# Side-chain changes in a nanobody designed against a Pseudomonadaceae dioxygenase

The target was a dioxygenase from Pseudomonadaceae.

Target sequence: MADFESICGYHAHVYFMTSEQEQTAQWIRSQIAERYPDVRIGRWHERPVGPHSQPMYQLAFSVADMPSVLPWLMCNQRGLSILIHPETRDAYREHAEYAAWLGTPLPLNLGALPRTTS

Starting nanobody, numbered sequentially along the chain: EVQLVESGGGLVQPGGSLRLSCAASGFTFSRYVMAWFRQAPGKEREFVAESASPDDTLYGASVVGRFTMSRDDSKNTVYLQMNSLRAEDTAVYYCAARLKSSIFNKYEYWGQGTLVTVSS

Structure prediction before any mutation:
């Protein structure tokens, strides 16, 4: 059984491709910034980076904010794909094994991720 | 001995720009997440930005889109480019460091701070 106590936070990755999806993704980003001021907001990536196969941005939020941020994203994803995973010390497992998807799951380039030795 | 030394603070008009630097020594820079925090008089310290690597940067909601943090591991230095400054950005700005391998987001090293005043 995995130990919850090693989770130090969560990431959400909001993906977009079309112009309409960009508008929705920007709306989500501004709403999160206004409603949840302790959420940390990553750069807007207009081209794929790391394991991500599409443009996206990252949101980072605490364990304490999870019960507020996640339901809001669930209710307001508006057809976008959103990857949610815990923050641990093992980036590969976070994206490969601990991933949850809102909307349509997207392929990830897991080979771009380091594996943390145990 | 670990040292974090901020510089670049000063007086600037609303709408202006300013660039802060933080020089780090006494630890293996590539093992650390570097960050900027700020504290205005009478307020709690506020997260501004953090960078685990040159391509991995997160921002506080109040500064995203206006501030850009960068990191130069070859010089053990981080920067904060502050654009479109507002009166509410007035604060003492602190550089901080925490281990990447820590599962807690607690910063263990702090600089002495540099004052930024945004006033006409």
């Amino acid at each position: 059984m995995a130990d919850f106590e090693s989770i130090c936070g969560y990431h959400a990755h909001v993906y977009f491709m079309t112009s309409e999806q960009e508008q929705t993704a920007q709306w989500i980003r501004s709403q999160i910034a206004e409603r949840y001021p302790d959420v940390r907001i990553g750069r807007w990536h207009e081209r794929p980076v790391g394991p991500h196969s599409q443009p996206m941005y990252q949101l980072a939020f605490s364990v304490a904010d999870m019960p507020s941020v996640l339901p809001w994203l669930m209710c307001n994803q508006r057809g976008l794909s959103i990857l949610i995973h815990p923050e641990t010390r093992d980036a590969y497992r976070e994206h490969a094994e601990y991933a949850a998807w809102l909307g349509t799951p997207l392929p990830l380039n897991l080979g771009a991720l380091p594996r943390t030795t145990s | 001995e670990v040292q974090l030394v901020e510089s670049g603070g000063g007086l600037v008009q609303p709408g202006g720009s300013l660039r802060l630097s933080c020089a780090a020594s006494g630890f293996t820079f590539s093992r650390y997440v570097m960050a900027w925090f700020r504290q205005a008089p009478g307020k709690e310290r506020e997260f501004v930005a953090e960078s685990a690597s040159p391509d991995d940067t997160l921002y506080g909601a109040s500064v995203v889109g206006r501030f850009t943090m960068s990191r130069d591991d070859s010089k053990n230095t981080v920067y904060l480019q502050m654009n479109s400054l507002r009166a509410e950005d007035t604060a003492v700005y602190y550089c901080a460091a925490r281990l990447k391998s820590s599962i807690f987001n607690k910063y263990e090293y702090w600089g002495q701070g540099t004052l930024v005043t945004v006033s006409s």

All structures and binding effects described here, however credible they may appear, were computed and not measured.

## Asp56Ser and Tyr59Ala

The first candidate carried Asp56Ser and Tyr59Ala in the binder's CDR2, and it came out behind the starting design in the prediction. Asp56 had only grazed target Gln58, and serine made no lasting contact. Alanine preserved the main-chain hydrogen bond between binder position 59 and target Ile41, an interaction that needs no particular side chain. These small differences did not clearly explain the decline, and the starting design remained the reference.

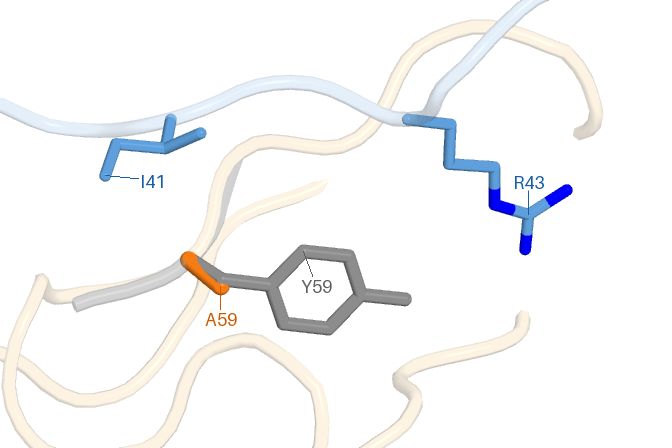
Tyr59Ala near target Ile41 and Arg43, with the old side chain in gray, the new one in orange and target residues in blue. These views use one predicted model apiece and draw its polar contacts as dashes; a bond that most other predictions lack is treated as absent in the text.

## Arg31Asn and Ser101Gly

Arg31Asn in CDR1, together with Ser101Gly in CDR3, was predicted to improve binding. Neither residue at binder position 31 engaged the target steadily. Ser101 had brushed target Arg89, whereas Gly101 formed a hydrogen bond to it through the backbone. Elsewhere, binder Asp56 gained a hydrogen bond to target Gln58, and binder Phe104 settled against target Arg40 and Ala60, while binder Ile103 lost its packing with target Arg89.

The conformational freedom of glycine may have let CDR3 reseat itself, although the two changes were not tested separately. Both were carried forward in the new reference.

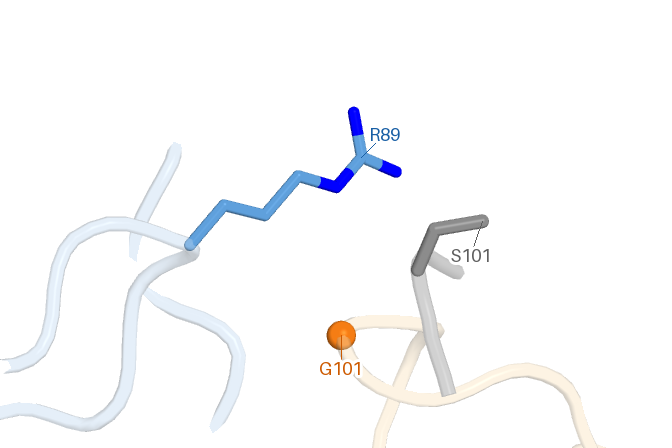
Ser101Gly beside target Arg89.

## Leu58Asn and Ser102Thr

With Leu58Asn in CDR2 and Ser102Thr in CDR3, predicted binding was essentially unchanged. Leu58 had lain against target Arg40, Gln58 and Ala60. Asparagine gave up the alanine contact but kept the others and added a hydrogen bond to target Gln58. Binder position 102 stayed at the fringe of target Cys8. In addition, binder Thr57 formed a main-chain hydrogen bond with target Arg43, and binder Glu50 drew against target Arg40. The polar gains may have offset the lost nonpolar contact, and the reference was retained.

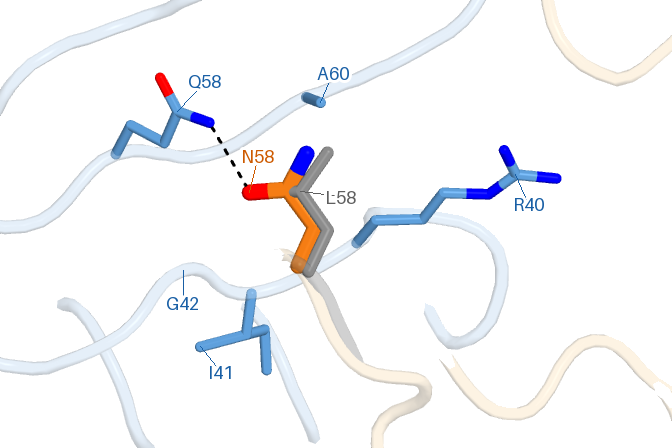
Leu58Asn among target Arg40, Ile41, Gly42, Gln58 and Ala60.

## Asp56Glu and Tyr59Trp

The next candidate combined Asp56Glu with Tyr59Trp and finished about level with the reference in the prediction. The longer glutamate lost the hydrogen bond that Asp56 had made to target Gln58. Tryptophan kept the backbone pairing with target Ile41 and extended over target Gly42 and Arg43, while binder Tyr107 gained a hydrogen bond to target Arg40. A larger aromatic ring was thus accommodated, but the added contacts brought no net benefit and neither change was kept.

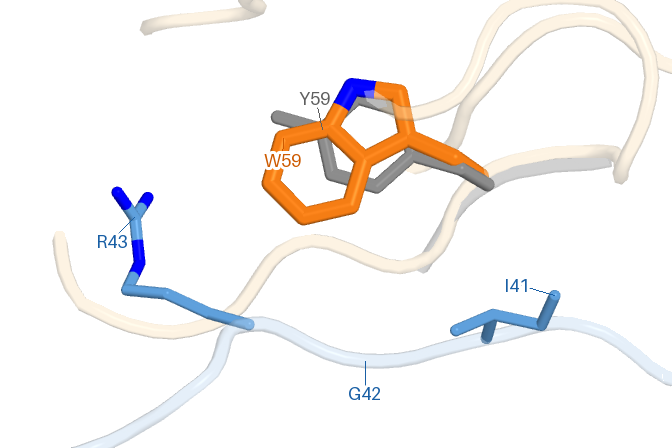
Tyr59Trp alongside target Ile41, Gly42 and Arg43.

## Tyr59Leu and Gly101Tyr

A binder bearing Tyr59Leu and Gly101Tyr was much less likely to bind, by the model. Leu59 still paired with the backbone of target Ile41. Tyr101 rested against target Arg89, but the backbone hydrogen bond made by glycine disappeared. Binder Phe104 also withdrew from target Ala60 and Phe61, and binder Asp56 lost its bond to target Gln58. Tyrosine may have disturbed the seating of CDR3, though the missing ring at position 59 could also have contributed. The candidate was discarded.

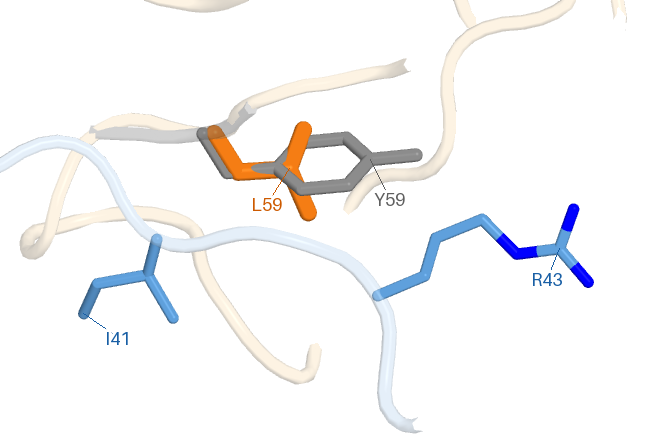
Tyr59Leu near target Ile41 and Arg43.

## Arg98Tyr and Phe104Gly

The predicted effect of Arg98Tyr and Phe104Gly, both in CDR3, was negative. Arg98 had stood close to the like charge of target Arg40, and tyrosine removed that pairing without making a stable contact of its own. Phe104 had covered target Arg40, Ala60, Phe61 and Ser62, none of which glycine held. The hydrogen bond from binder Asn105 to target Arg40 was lost as well. Any electrostatic relief was probably outweighed by removal of the ring, and the reference stood.

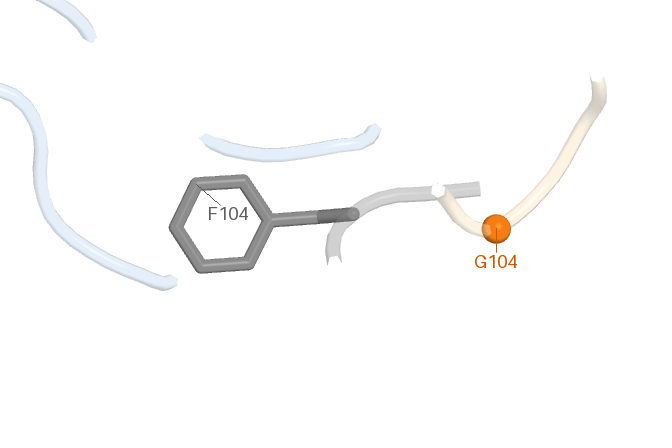
Phe104Gly, with the old binder superposed on the new pose and no target residue near enough to be drawn.

## Tyr59Lys and Ile103Leu

Tyr59Lys in CDR2 and Ile103Leu in CDR3 were predicted to impair binding severely. Lysine maintained the main-chain bond to target Ile41, and leucine, like isoleucine, only skimmed target Cys8. The bond between binder Asp56 and target Gln58 was lost, but that had been tolerated in the Asp56Glu and Tyr59Trp candidate, so the contacts did not account for so large a decline. A positive charge near target Arg43 may have been unfavorable. Both changes were dropped.

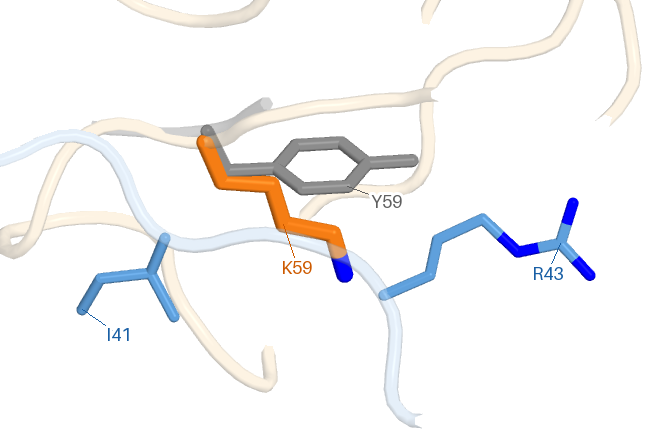
Tyr59Lys near target Ile41 and Arg43.

## Ile103Gly

Introduced alone, Ile103Gly came out ahead in the prediction. Glycine was as marginal to target Cys8 as isoleucine had been, and the gains appeared at other positions. The backbone of binder Phe104 formed a hydrogen bond to target Arg40, binder Glu50 closed against the same arginine, and binder Leu58 reached target Ile41. Removing a β-branched residue, which restricts the main chain, plausibly allowed the neighboring Phe104 to sit better. This candidate became the reference.

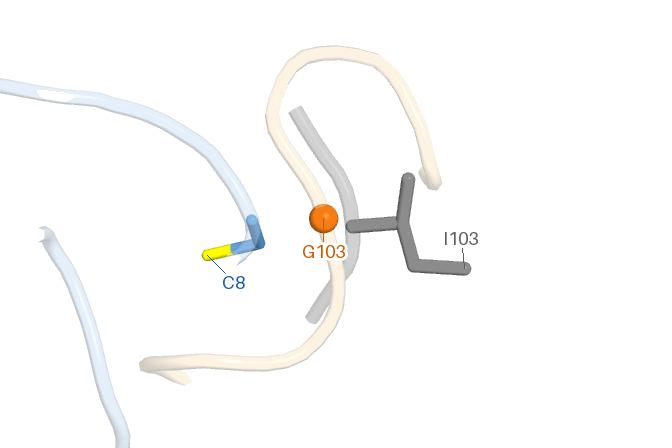
Ile103Gly next to target Cys8.

## Lys100Arg

The single CDR3 change Lys100Arg left predicted binding about where it had been. Lysine had made glancing contact with target Arg89, and arginine did so with both target Thr88 and Arg89. The charge was conserved and no firm interaction formed, consistent with a peripheral position. The reference kept its lysine.

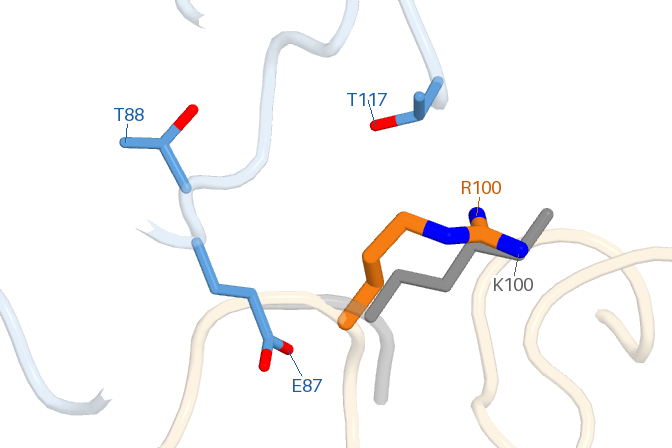
Lys100Arg with target Glu87, Thr88 and Thr117.

## Glu50Ile and Phe104Leu

Predicted binding was sharply reduced by Glu50Ile in CDR2 with Phe104Leu in CDR3. The model could not place this binder reliably, so no new contacts could be assigned. In the reference, Glu50 had formed a salt bridge with target Arg40, while Phe104 had covered target Arg40, Ala60, Phe61 and Ser62 and made backbone hydrogen bonds to target Cys8 and Arg40. Isoleucine cannot pair with a charge, and leucine lacks a flat aromatic face, so the hold on the arginine was probably weakened from both loops. The pair was rejected.

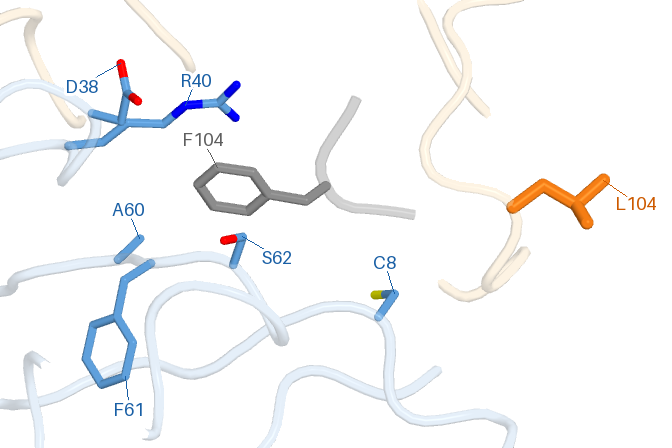
Phe104Leu, superposed on the reference pose, with target Cys8, Asp38, Arg40, Ala60, Phe61 and Ser62.

## Phe104Tyr and Asn105Gly

The adjacent changes Phe104Tyr and Asn105Gly fell behind the reference in the prediction. Tyrosine remained against target Arg40, Phe61 and Ser62, but lost target Ala60 and the backbone bonds to target Cys8 and Arg40. Gly105 could not replace the asparagine's hydrogen bond to that arginine, and binder Leu58 parted from target Ile41. The added hydroxyl may have shifted the ring, or the loss of asparagine may have loosened the loop. Neither change was adopted.

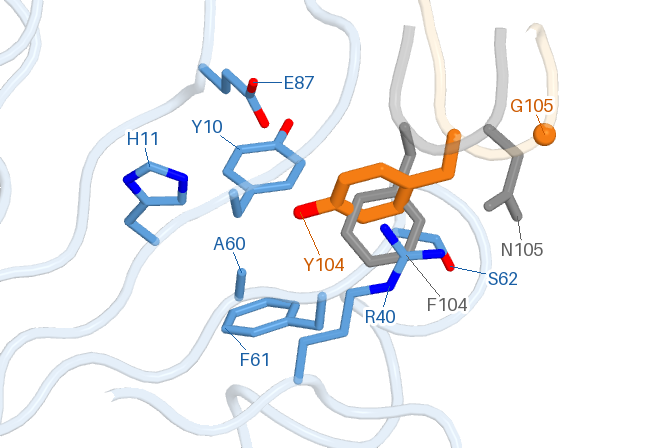
Phe104Tyr and Asn105Gly with target Tyr10, His11, Arg40, Ala60, Phe61, Ser62 and Glu87.

## Gly101Val and Phe104His

Gly101Val and Phe104His yielded a candidate that was less likely to bind, by the model. Gly101 had lightly touched target Cys8, Glu87, Thr88 and Arg89, whereas valine had no persistent partner. Histidine retained only a faint contact with target Cys8 in place of the extensive Phe104 interactions. CDR2 loosened too, as binder Glu50, Asp56 and Leu58 each lost a contact. A smaller, more polar ring was probably a poor substitute on this patch, and valine may have stiffened the loop. The reference was unaltered.

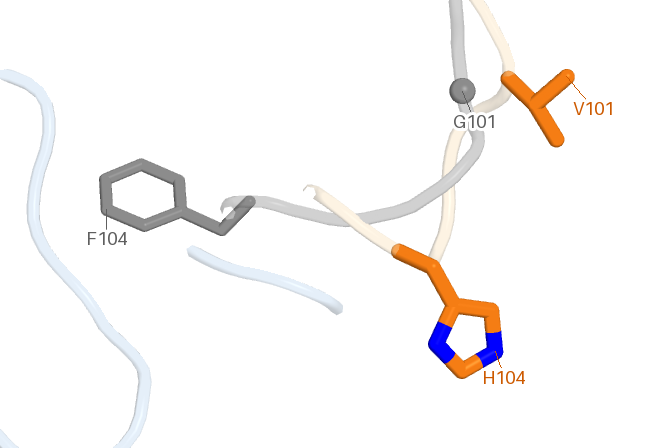
Phe104His and Gly101Val, with the old binder superposed on the new pose and no target residue within drawing range.

## Glu50Lys and Leu58Arg

For Glu50Lys and Leu58Arg in CDR2, the predicted effect was strongly negative, and no dependable binding arrangement emerged. The changes removed the salt bridge to target Arg40 and the leucine that had lain across target Arg40, Ile41, Gln58 and Ala60. Both also placed positive charge where the target's arginine had sat, making repulsion a likely explanation. The candidate was set aside.

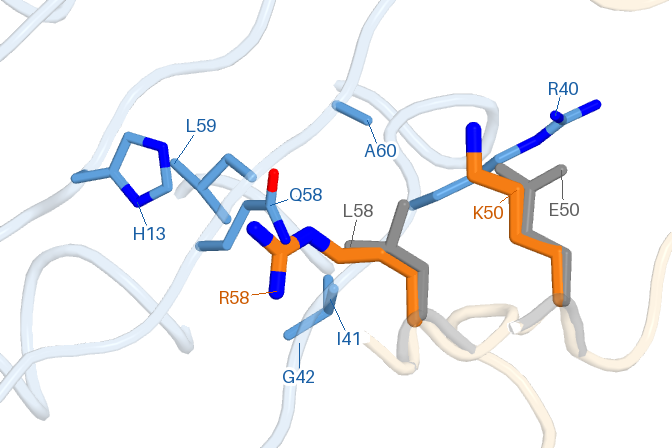
Leu58Arg and Glu50Lys, superposed on the reference pose, with target His13, Arg40, Ile41, Gly42, Gln58, Leu59 and Ala60.

## Tyr59Phe and Gly101Lys

Tyr59Phe with Gly101Lys made no appreciable difference to predicted binding. Phenylalanine preserved the backbone pairing with target Ile41, suggesting that the tyrosine hydroxyl was dispensable. Lys101 made no sustained contact, and the links from binder Asp56, Leu58 and Arg98 to target Gln58, Ile41 and Glu87, respectively, were lost. The contacts did not explain why this cost so little, but glycine was evidently not obligatory at position 101. The reference was kept.

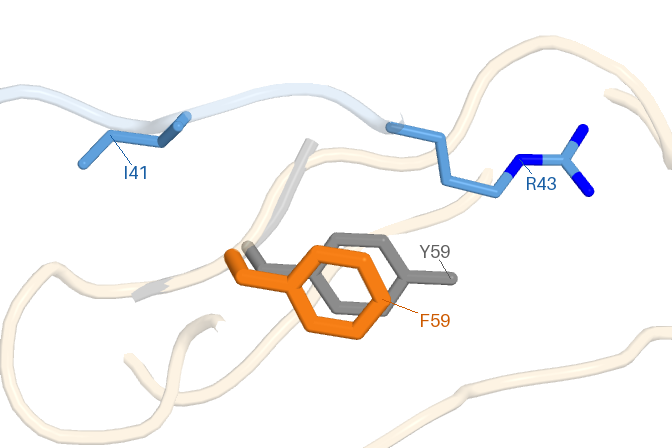
Tyr59Phe near target Ile41 and Arg43.

## Tyr59Pro and Phe104Tyr

The combination of Tyr59Pro and Phe104Tyr came out far behind in the prediction, with no trustworthy model of the complex. Proline lacks an amide hydrogen and constrains the main chain, so it may have broken the pairing that binder position 59 made with target Ile41. Tyr104 had earlier been compatible with a defined interface, albeit in a less favored candidate, which made proline the likelier cause of the collapse. Neither change was retained.

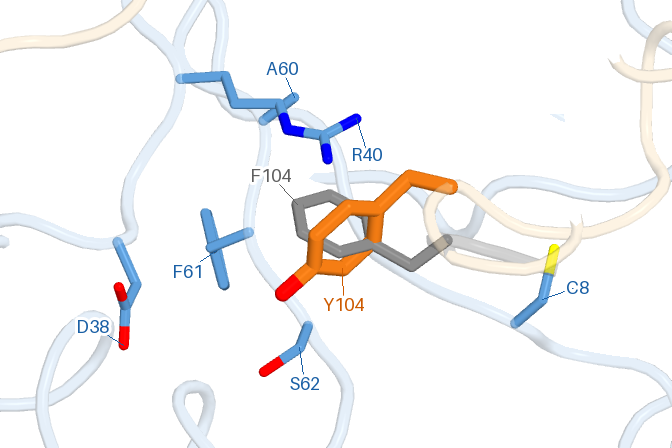
Phe104Tyr with target Cys8, Asp38, Arg40, Ala60, Phe61 and Ser62.

## Val33Arg and Lys100Arg

Predicted binding was improved when Val33Arg in CDR1 accompanied Lys100Arg. Valine had not engaged the target, whereas Arg33 reached the edge of target His11 and Glu87. Arg100 lightly contacted target Glu87 and Arg89, where lysine had brushed only the latter. Binder Gly101 gained a backbone hydrogen bond to target Glu87, and binder Tyr107 bonded to target Arg40, although binder Glu50 and Leu58 lost some packing.

Since Lys100Arg alone had been neutral on the same reference, the gain appeared to depend on Arg33, perhaps through attraction to the target's glutamate. Both changes entered the reference.

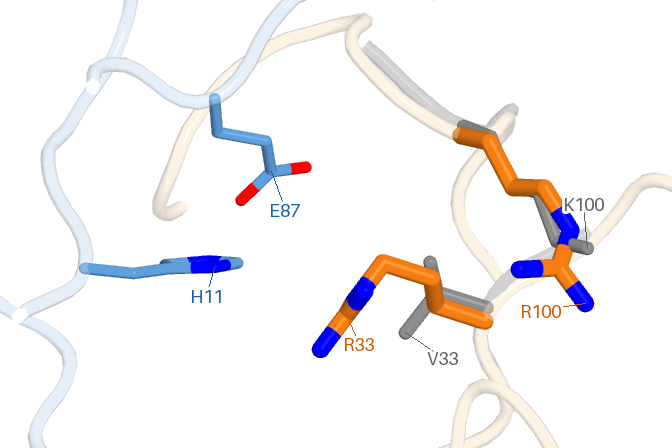
Lys100Arg and Val33Arg with target His11 and Glu87.

## Gly103Phe and Tyr107Gln

With Gly103Phe and Tyr107Gln in CDR3, the binder was more likely to bind, by the model. Phe103 turned a marginal approach to target Cys8 into firm packing, and binder Phe104 extended onto target Gly9. Gln107 gave up the tyrosine's hydrogen bond to target Arg40. Binder Asp55 also lost a backbone bond to target His45, and binder Glu50 came near the like charge of target Glu87.

The added nonpolar contact may have outweighed these costs, although neither change was isolated. The earlier benefit of glycine at position 103 therefore seemed unlikely to reflect small size alone. Both changes were carried forward.

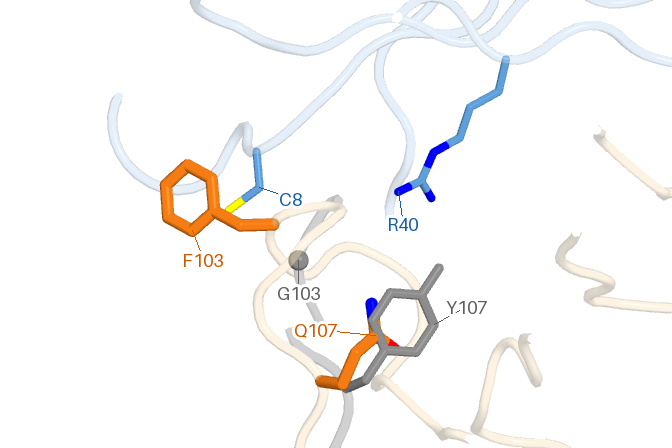
Gly103Phe and Tyr107Gln with target Cys8 and Arg40.

## The resulting design

This last reference was the best design overall and came out far ahead of the start in the prediction, with a confidently modelled interface. Its net changes were Arg31Asn, Val33Arg, Lys100Arg, Ser101Gly, Ile103Phe and Tyr107Gln.

Final sequence: EVQLVESGGGLVQPGGSLRLSCAASGFTFSNYRMAWFRQAPGKEREFVAESASPDDTLYGASVVGRFTMSRDDSKNTVYLQMNSLRAEDTAVYYCAARLRGSFFNKQEYWGQGTLVTVSS

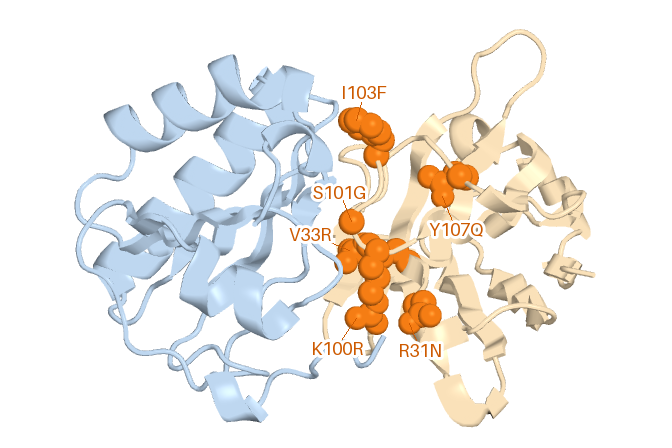
The whole final complex, with the target in pale blue, the binder in pale orange and side chains differing from the start as orange spheres.

## What the predictions favored

The predictions favored a binder organized around target Arg40. Binder Glu50 supplied a countercharge, Asn105 a hydrogen bond, and Leu58 and framework Phe47 nonpolar cover. Binder Phe104 spanned the arginine and target Gly9, Ala60 and Phe61. Every candidate that replaced Glu50 or Phe104 fared worse, though always alongside another change.

At target Ile41, the model favored backbone pairing from binder position 59, where only candidates with aromatic residues held their ground. Near target Glu87 it favored positive charge, with binder Arg33 and Arg98 forming salt bridges in the final design and Gly101 adding a backbone bond. Binder Arg100 lay against target Arg89, and at position 103, beside target Cys8, designs with glycine or phenylalanine did better than those with isoleucine.

The choices to avoid, on these predictions, were loss of the acid at binder position 50, positive charges at 50 and 58 together, proline or other non-aromatic residues at 59, and replacement of the phenylalanine at 104.